Scientist: The target is a PIN domain-containing protein from Nostocales: MTAILDISFLVATVDIKDENYGRILDVIVDSKEVLVLPTTVLPEVCHLLASRLGYPTTKQVLTELAHSNVIIEGIDKTDLKRVTEILDQYTDSKLNFVDATIVAIAERMNITKIFTLNKPIFSIISPQHCAGFEIFPE

The starting binder is a nanobody, numbered sequentially along its chain: ELQLVESGGGLVQAGGSLTVSCAASGRINKRYVMGWSRQAPGKERELVAVIRRNGDKWYADTVKGRFTISRDNAKNTLYLQMNSLKPEDTAMYYCAAHKLYNTELTYWGQGTQVTVSG

Predicted structure:
């Protein structure tokens, strides 16, 4: 009943010039999932929104998130321990800190769906709680 | 909560024009992304056009240059002006309103039929 919202997906929801804009909107309008937003995602999202789309759009996105039913989820020391294990396991990939926090949160919250445009990163992950992530858009 | 009612569908000759409307029971210019989707018999629903709160518009490649989405905030009404209609545009046209990042809160109308002959 939940899905994790990643950097690339969130930015694309307001970037009308993104070639994936229609696919992103299809996922959102068809989905029944409550979104979980890791706080670790937000710094890069705000950076990308400001640089590509400007401050008014950045403020608008933050306002919409604050008035939504999105679950904003932080990480703790237990999550950081899991993140270091994930970073060690996937050393040869482009999986970064933010990606690892997404995996850790998904595992402890039993979330199997990831909303991201970075399918290559999340497709290679073998999470502890399920057979593999469901990546949207396809 | 938000109710959407489409109207304006009908039979039109290929090359002709038609405007469909969507009346909303509440304000559509606040926190909704508004759009039109269509579904032809035996096919999956296709997102056709979107208008964001700030007025930005997006169109599917299949209708770009022929269709225009607009809204009248005073009347809480969304429009889709369809020009240069083709038989391939024949479908049930649905209005939708979505509160961005609230995936459980997508409201749909019941649709209006557009039939393009010839």
């Amino acid at each position: 009943m939940t899905a994790i919202l990643d950097i690339s997906f969130l930015v694309a929801t307001v970037d009308i010039k993104d070639e994936n804009y229609g696919r992103i909107l299809d996922v959102i309008v068809d989905s029944k999932e409550v979104l979980v937003l890791p706080t670790t995602v937000l710094p890069e999202v705000c950076h990308l929104l400001a640089s590509r789309l400007g401050y008014p759009t950045t403020k608008q996105v933050l306002t919409e998130l604050a008035h939504s039913n999105v679950i904003i989820e932080g990480i703790d020391k237990t999550d950081l321990k899991r993140v270091t294990e994930i970073l060690d396991q996937y050393t040869d990939s482009k999986l970064n800190f933010v990606d690892a926090t997404i995996v850790a949160i998904a595992e402890r919250m039993n979330i199997t769906k990831i909303f991201t445009l970075n399918k290559p990163i999340f497709s290679i992950i073998s999470p502890q709680h399920c057979a593999g992530f469901e990546i949207f858009p396809e | 909560e938000l109710q959407l009612v489409e109207s304006g569908g009908g039979l039109v000759q290929a090359g002709g024009s038609l405007t469909v409307s969507c009346a909303a029971s509440g304000r559509i210019n606040k926190r909704y992304v508004m759009g039109w989707s269509r579904q032809a018999p035996g096919k999956e629903r296709e997102l056709v056009a979107v208008i964001r709160r700030n007025g930005d518009k997006w169109y599917a490649d299949t209708v770009k240059g022929r269709f225009t989405i607009s809204r009248d905030n005073a009347k809480n009404t969304l429009y889709l002006q369809m020009n240069s209609l083709k038989p391939e545009d024949t479908a049930m046209y649905y209005c939708a309103a979505h509160k961005l990042y609230n995936t459980e809160l997508t409201y749909w109308g019941q649709g209006t039929q557009v039939t393009v002959s010839g």

All structures and binding outcomes here are computed predictions, not measurements.

The first mutant combines R52L, H98F and K99L. Beforehand, the binder's Arg52 in CDR2 rests on target Val14 and hydrogen-bonds to its backbone. In CDR3, His98 lies against target Ile28 and Val29, while Lys99 has no stable partner. What happens?

Colleague: The modelled interface improves greatly, making this the baseline. Phe98 covers target Leu25 as well as Ile28 and Val29, while both new leucines only graze the target. A phenyl ring probably suits that hydrophobic helix face better than polar histidine, though the mutations share the credit.

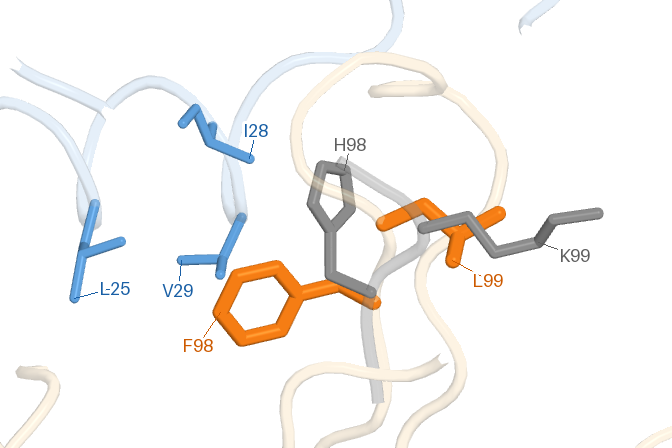
H98F and K99L beside target Leu25, Ile28 and Val29, with old side chains gray, new ones orange and target residues blue. Throughout, dashed lines are the polar contacts of just the one model drawn; the text counts only contacts that most of the models share.

Scientist: What does F98V do to that contact with target Leu25, Ile28 and Val29?

Colleague: The modelled interface deteriorates. Val98 loses target Leu25 and only skims the other two. Valine is hydrophobic too, but seems too small to span the patch.

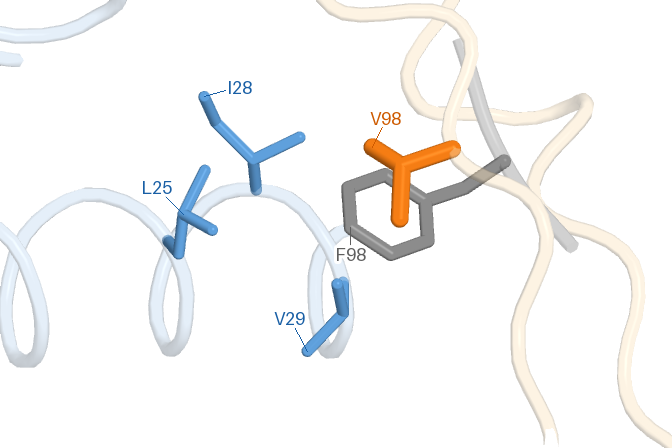
F98V beside target Leu25, Ile28 and Val29.

Scientist: How about K57G, F98M and T103S? Binder Lys57 brushes target Ile16, and Phe98 covers its patch. Thr103 nestles against target Ile28, Ser31 and Leu35, hydrogen-bonding to the Glu33 backbone.

Colleague: There is a large deterioration. Met98 packs only against target Val29, and Ser103 keeps the hydrogen bond without the packing. Losing the ring and threonine's methyl group plausibly loosens the fit.

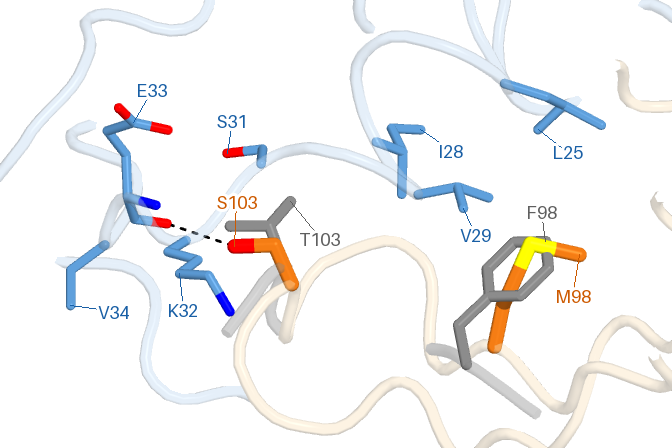
T103S and F98M near target Leu25, Ile28, Val29, Ser31 and Glu33.

Scientist: And R53H, K57T and E104D? Binder Arg53 forms a salt bridge with target Glu64, Lys57 grazes target Ile16, and Glu104 hydrogen-bonds to target Asn69.

Colleague: The modelled interface holds level, so the baseline stays. His53 hydrogen-bonds to target Gln60 and packs there, perhaps offsetting the lost bridge. Thr57 and Asp104 preserve their predecessors' contacts.

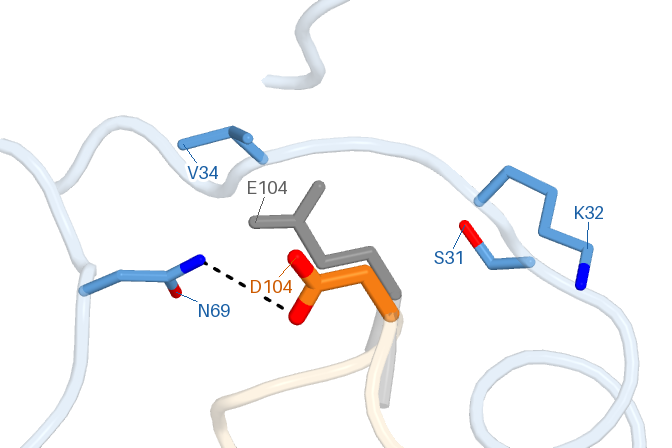
E104D near target Ser31, Lys32, Val34 and Asn69.

Scientist: Suppose R53H comes with M34L and D56E. Binder Arg53 pairs with target Glu64, Met34 has no lasting contact, and Asp56 skims target Ile16.

Colleague: Little changes overall, and none is kept. His53 again engages target Gln60, Leu34 stays out of contact, and Glu56 remains peripheral. Binder Arg31 takes over the bridge to target Glu64, which may compensate.

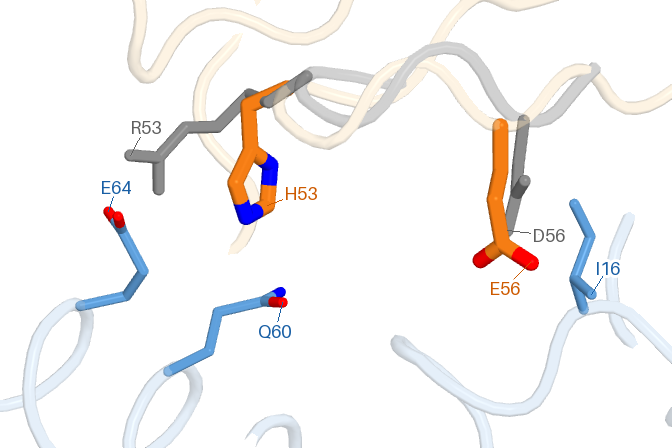
R53H and D56E near target Ile16, Gln60 and Glu64.

Scientist: What about L99Y, N102D and E104T? Binder Leu99 brushes target Ile28. Asn102 lies against target Ser68 and Asn69, bonding to the latter's backbone, and Glu104 also hydrogen-bonds to that asparagine.

Colleague: The modelled interface improves, and this mutant becomes the baseline. Tyr99 and Asp102 make the same contacts as before, while Thr104 keeps its hydrogen bond and adds packing against target Val34. Threonine's mix of hydroxyl and methyl may help, but its effect is not isolated.

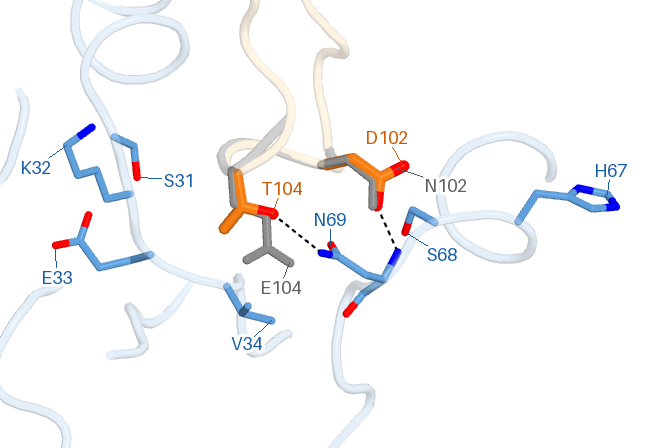
E104T and N102D near target Val34, Ser68 and Asn69.

Scientist: Take L52V, F98L and T103Y. Binder Leu52 grazes target Ile16 and Tyr21, and Phe98 spans target Leu25, Ile28 and Val29. Thr103 has its packing and its bond to target Glu33.

Colleague: The modelled interface deteriorates sharply. Val52 still only grazes, and Leu98 loses target Leu25. Tyr103 reaches target Phe115 but gives up the backbone bond, and binder Asp102 loses its own. The bulky tyrosine may displace the loop.

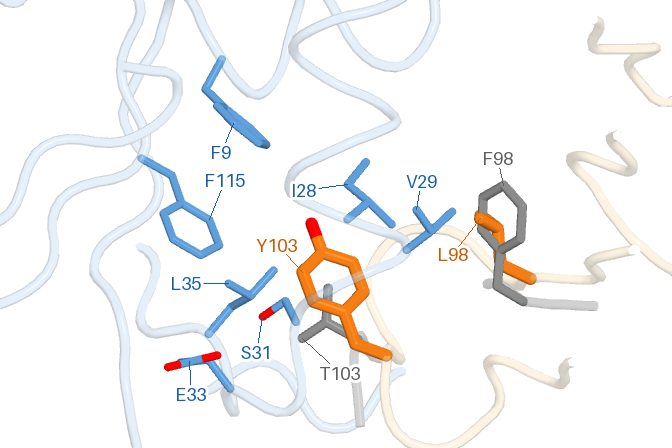
T103Y and F98L near target Ile28, Val29, Glu33, Leu35 and Phe115.

Scientist: What of L100E, Y101L and D102T? Binder Leu100 lightly touches several target residues, including Glu64. Tyr101 sits among target Leu10, Thr13, Val61, Glu64 and Leu65, hydrogen-bonding to Thr13. Asp102 holds target Ser68 and Asn69.

Colleague: This brings a deterioration. Leu101 retains only target Leu65, Thr102 only packing against target Asn69, and Glu100 puts a negative charge near target Glu64. Repulsion and an underfilled pocket are both plausible causes.

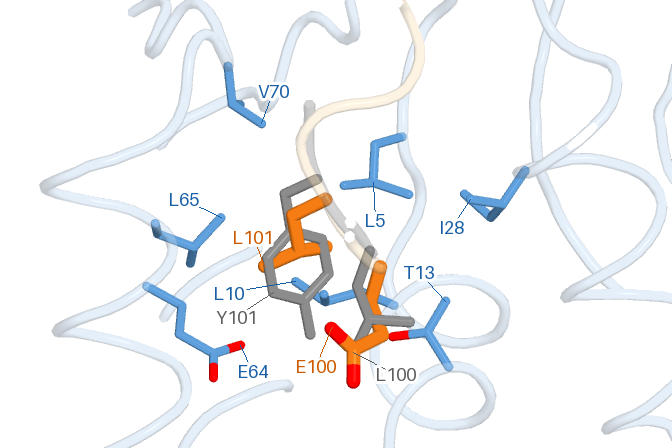
Y101L and L100E near target Leu10, Thr13, Glu64 and Leu65.

Scientist: And D56H alone, where the binder's aspartate just reaches target Ile16?

Colleague: The prediction is essentially unchanged, so Asp56 stays. His56 settles against target Ile16 while binder Trp58 loses that contact, which looks like an even trade.

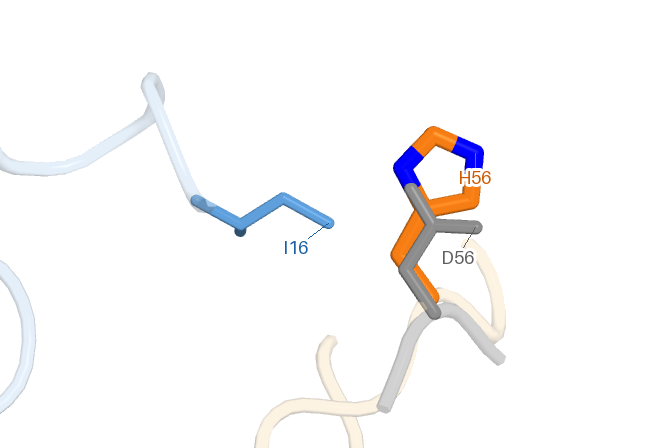
D56H beside target Ile16.

Scientist: What does D56E make of that same light contact?

Colleague: Again the modelled interface is about as good, and the baseline stands. Glu56 only skims target Ile16, suggesting a tolerant position at the rim.

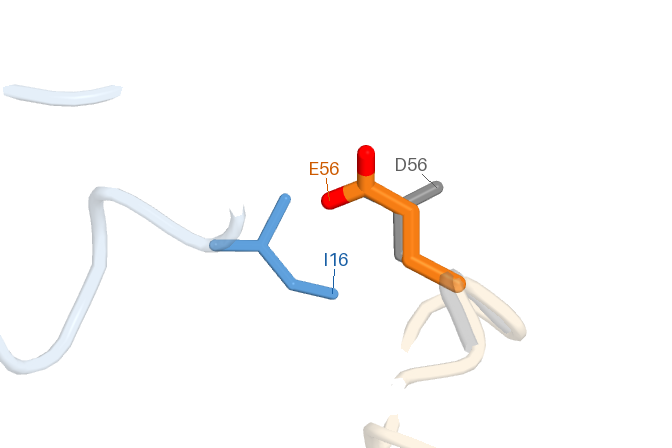
D56E beside target Ile16.

Scientist: Consider K57P, Y101R and D102G. Binder Lys57 brushes target Ile16, Tyr101 fills its pocket, and Asp102 lies along target Ser68 and Asn69.

Colleague: The modelled interface deteriorates badly. Arg101 hydrogen-bonds to target Thr13 and forms a salt bridge with Glu64, but loses Leu65. Pro57 and Gly102 make only faint contacts, and binder Thr103 loses its backbone bond and much of its packing. Flexible glycine may unsettle the loop, at a cost the new bridge cannot repay.

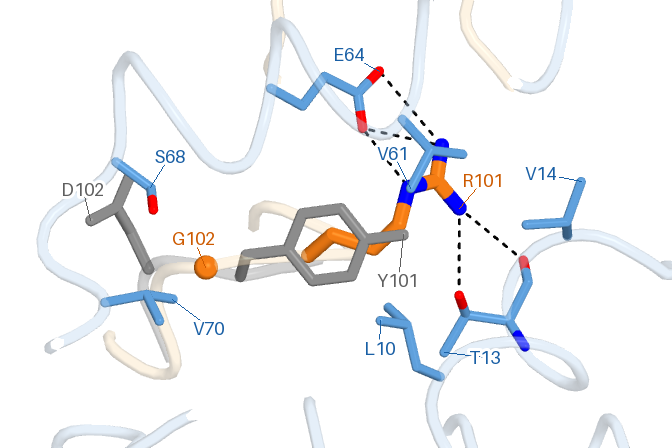
Y101R and D102G near target Leu10, Thr13, Val61, Glu64 and Ser68.

Scientist: What happens with V33I? The binder's Val33, in CDR1, has no persistent target contact.

Colleague: The modelled interface improves, and Ile33 joins the baseline. It has no persistent target contact either, so the contacts do not explain the gain.

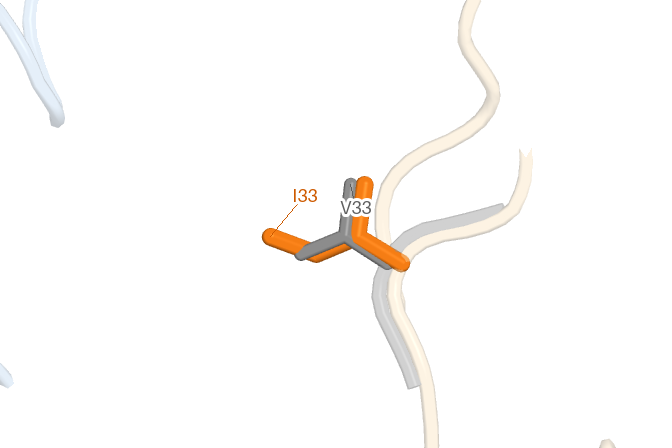
V33I, with no target residue close enough to be drawn.

Scientist: How about L52M, Y101W and D102T? Binder Leu52 skims target Ile16 and Tyr21, and Tyr101 bonds to target Thr13 within its pocket. Asp102 engages target Ser68 and the Asn69 backbone.

Colleague: Together they make the modelled interface deteriorate. Met52 remains marginal, and Thr102 keeps the backbone bond but shifts its packing to target Asn69. Trp101 gains target Leu5 and Val14 while losing Val61 and the Thr13 hydrogen bond. A larger ring may be a poor exchange for tyrosine's hydroxyl.

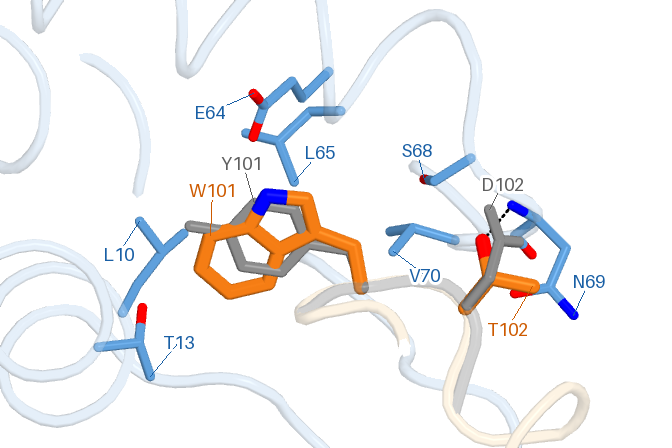
Y101W and D102T near target Leu10, Thr13, Leu65, Ser68 and Asn69.

Scientist: And L52V, L100Y and D102E? Binder Leu52 and Asp102 start from those same contacts, and Leu100 now rests on target Thr13.

Colleague: The deterioration is large. Yet Tyr100 packs against target Thr13, Val14 and Leu25, hydrogen-bonding to Tyr21 and the Thr13 backbone. Glu102 keeps its backbone bond, and Val52 grazes only target Tyr21. Binder Leu47 loses target Asp26, but the contacts offer no clear reason for so steep a fall.

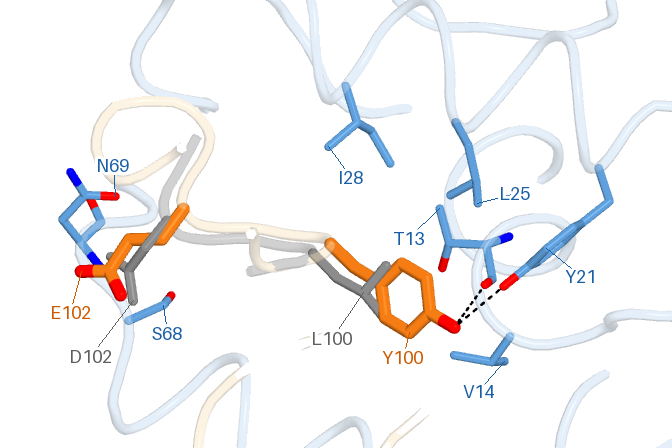
L100Y and D102E near target Thr13, Val14, Tyr21, Leu25, Ser68 and Asn69.

Scientist: What if L52R restores the binder's original arginine, replacing the leucine that brushes target Ile16 and Tyr21?

Colleague: The modelled interface deteriorates. Arg52 only skims target Thr13, Val14, Tyr21 and Gln60, without recovering its original hydrogen bond, and binder Arg53 loses its bridge to target Glu64. A long, charged side chain may fit poorly here and disturb its neighbor.

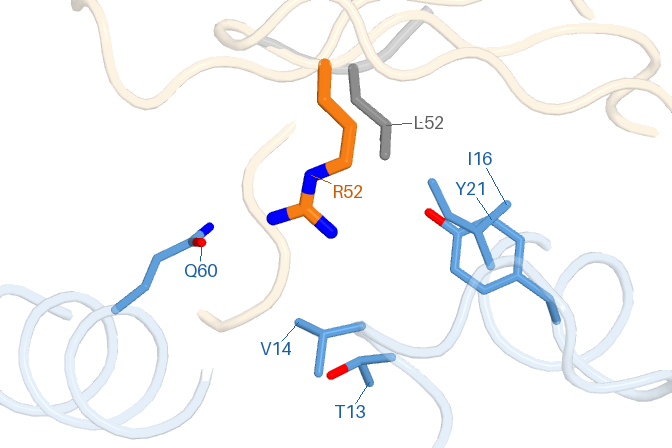
L52R near target Thr13, Val14, Ile16, Tyr21 and Gln60.

Scientist: Take F98L, Y99M and T106A. Binder Phe98 now lies against target Ile28 and Val29. Thr106 lightly touches both, and Tyr99 just the isoleucine.

Colleague: Here the modelled interface deteriorates severely. Leu98 holds only target Val29, while Met99 and Ala106 have no stable contact. Uncovering target Ile28 is a likely cost, consistent with the other replacements of the binder's Phe98.

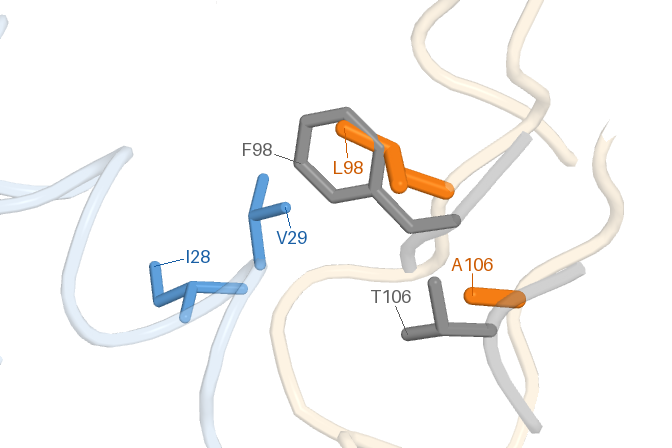
F98L and T106A beside target Ile28 and Val29.

Scientist: What about Y101F, D102E and T103D? Besides packing, these binder residues hydrogen-bond to target Thr13, the Asn69 backbone and the Glu33 backbone, respectively.

Colleague: A steep deterioration follows, and all those bonds disappear. Phe101 keeps target Leu10, Glu64 and Leu65, Glu102 keeps target Ser68, and Asp103 merely brushes target Glu33 and Asn69. The missing hydroxyls probably matter, and aspartate seems ill suited to threonine's partly hydrophobic niche.

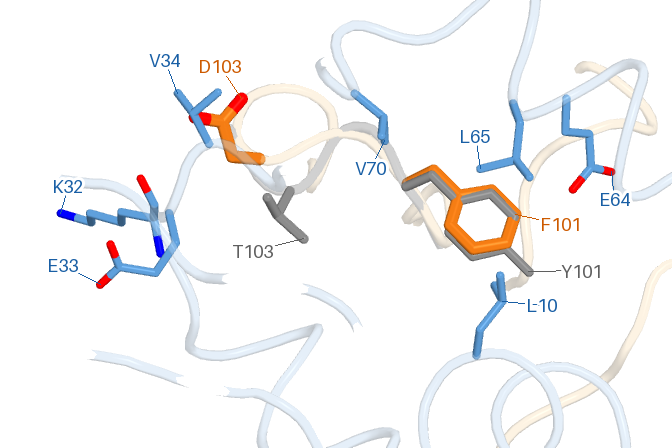
Y101F and T103D near target Leu10, Glu33, Glu64 and Leu65.

Scientist: And R53H, K57T and T104S? Binder Arg53 bridges to target Glu64, Lys57 grazes target Ile16, and Thr104 hydrogen-bonds to target Asn69.

Colleague: The modelled interface deteriorates. Ser104 keeps its bond and adds a backbone-to-backbone one with target Glu33, Thr57 still grazes, and His53 has no steady partner, though binder Arg31 bridges to target Glu64. Since R53H and K57T are tolerated alongside E104D, the lost methyl at 104 is a suspect, but so is histidine's failure to engage target Gln60 here.

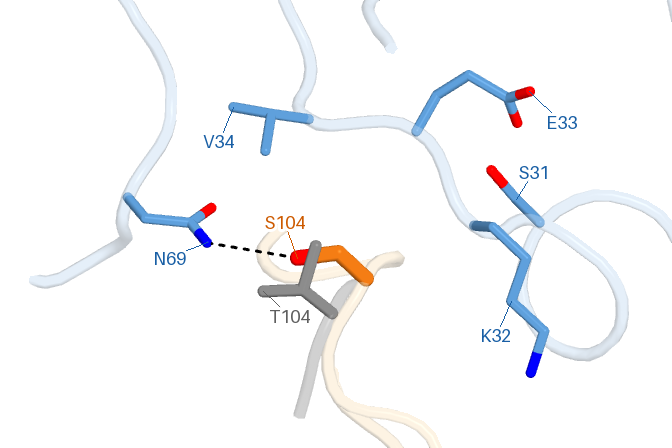
T104S near target Glu33, Val34 and Asn69.

Scientist: Which design comes out best overall?

Colleague: The one carrying V33I, R52L, H98F, K99Y, N102D and E104T, whose interface is confidently predicted and greatly improved over the start: ELQLVESGGGLVQAGGSLTVSCAASGRINKRYIMGWSRQAPGKERELVAVILRNGDKWYADTVKGRFTISRDNAKNTLYLQMNSLKPEDTAMYYCAAFYLYDTTLTYWGQGTQVTVSG

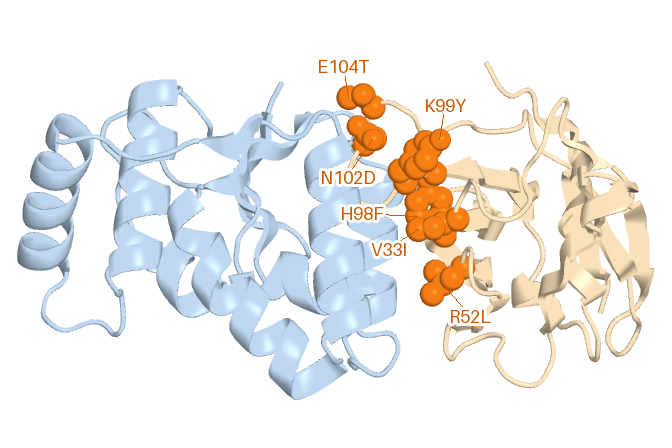
The final complex, with the target pale blue, the binder pale orange and side chains that differ from the start as orange spheres.

Scientist: So what does this target want from a binder?

Colleague: The predictions favor a CDR3 that combines close packing with hydrogen bonds. That means phenylalanine at 98 over target Ile28 and Val29, leucine at 100, and tyrosine at 101, with its ring among target Leu10, Val61 and Leu65 and a bond to Thr13. Aspartate at 102 and threonines at 103 and 104 attach the loop to target Asn69 and the Glu33 backbone.

Elsewhere in the binder, they favor isoleucine over valine at 33 and leucine over arginine at 52. Leu47, Val50, Trp58 and Trp108 supply packing along the target's surface from Ile16 to Val29, though no mutant tests them. Binder Arg53 pairs with target Glu64 but is sometimes replaceable, and position 56 is tolerant.

The predictions disfavor shrinking binder Phe98. On the evidence of combined mutations, they also disfavor replacing Tyr101 or Thr103, putting an acid or a bulky ring at 100, and placing glycine at 102, even when new contacts appear.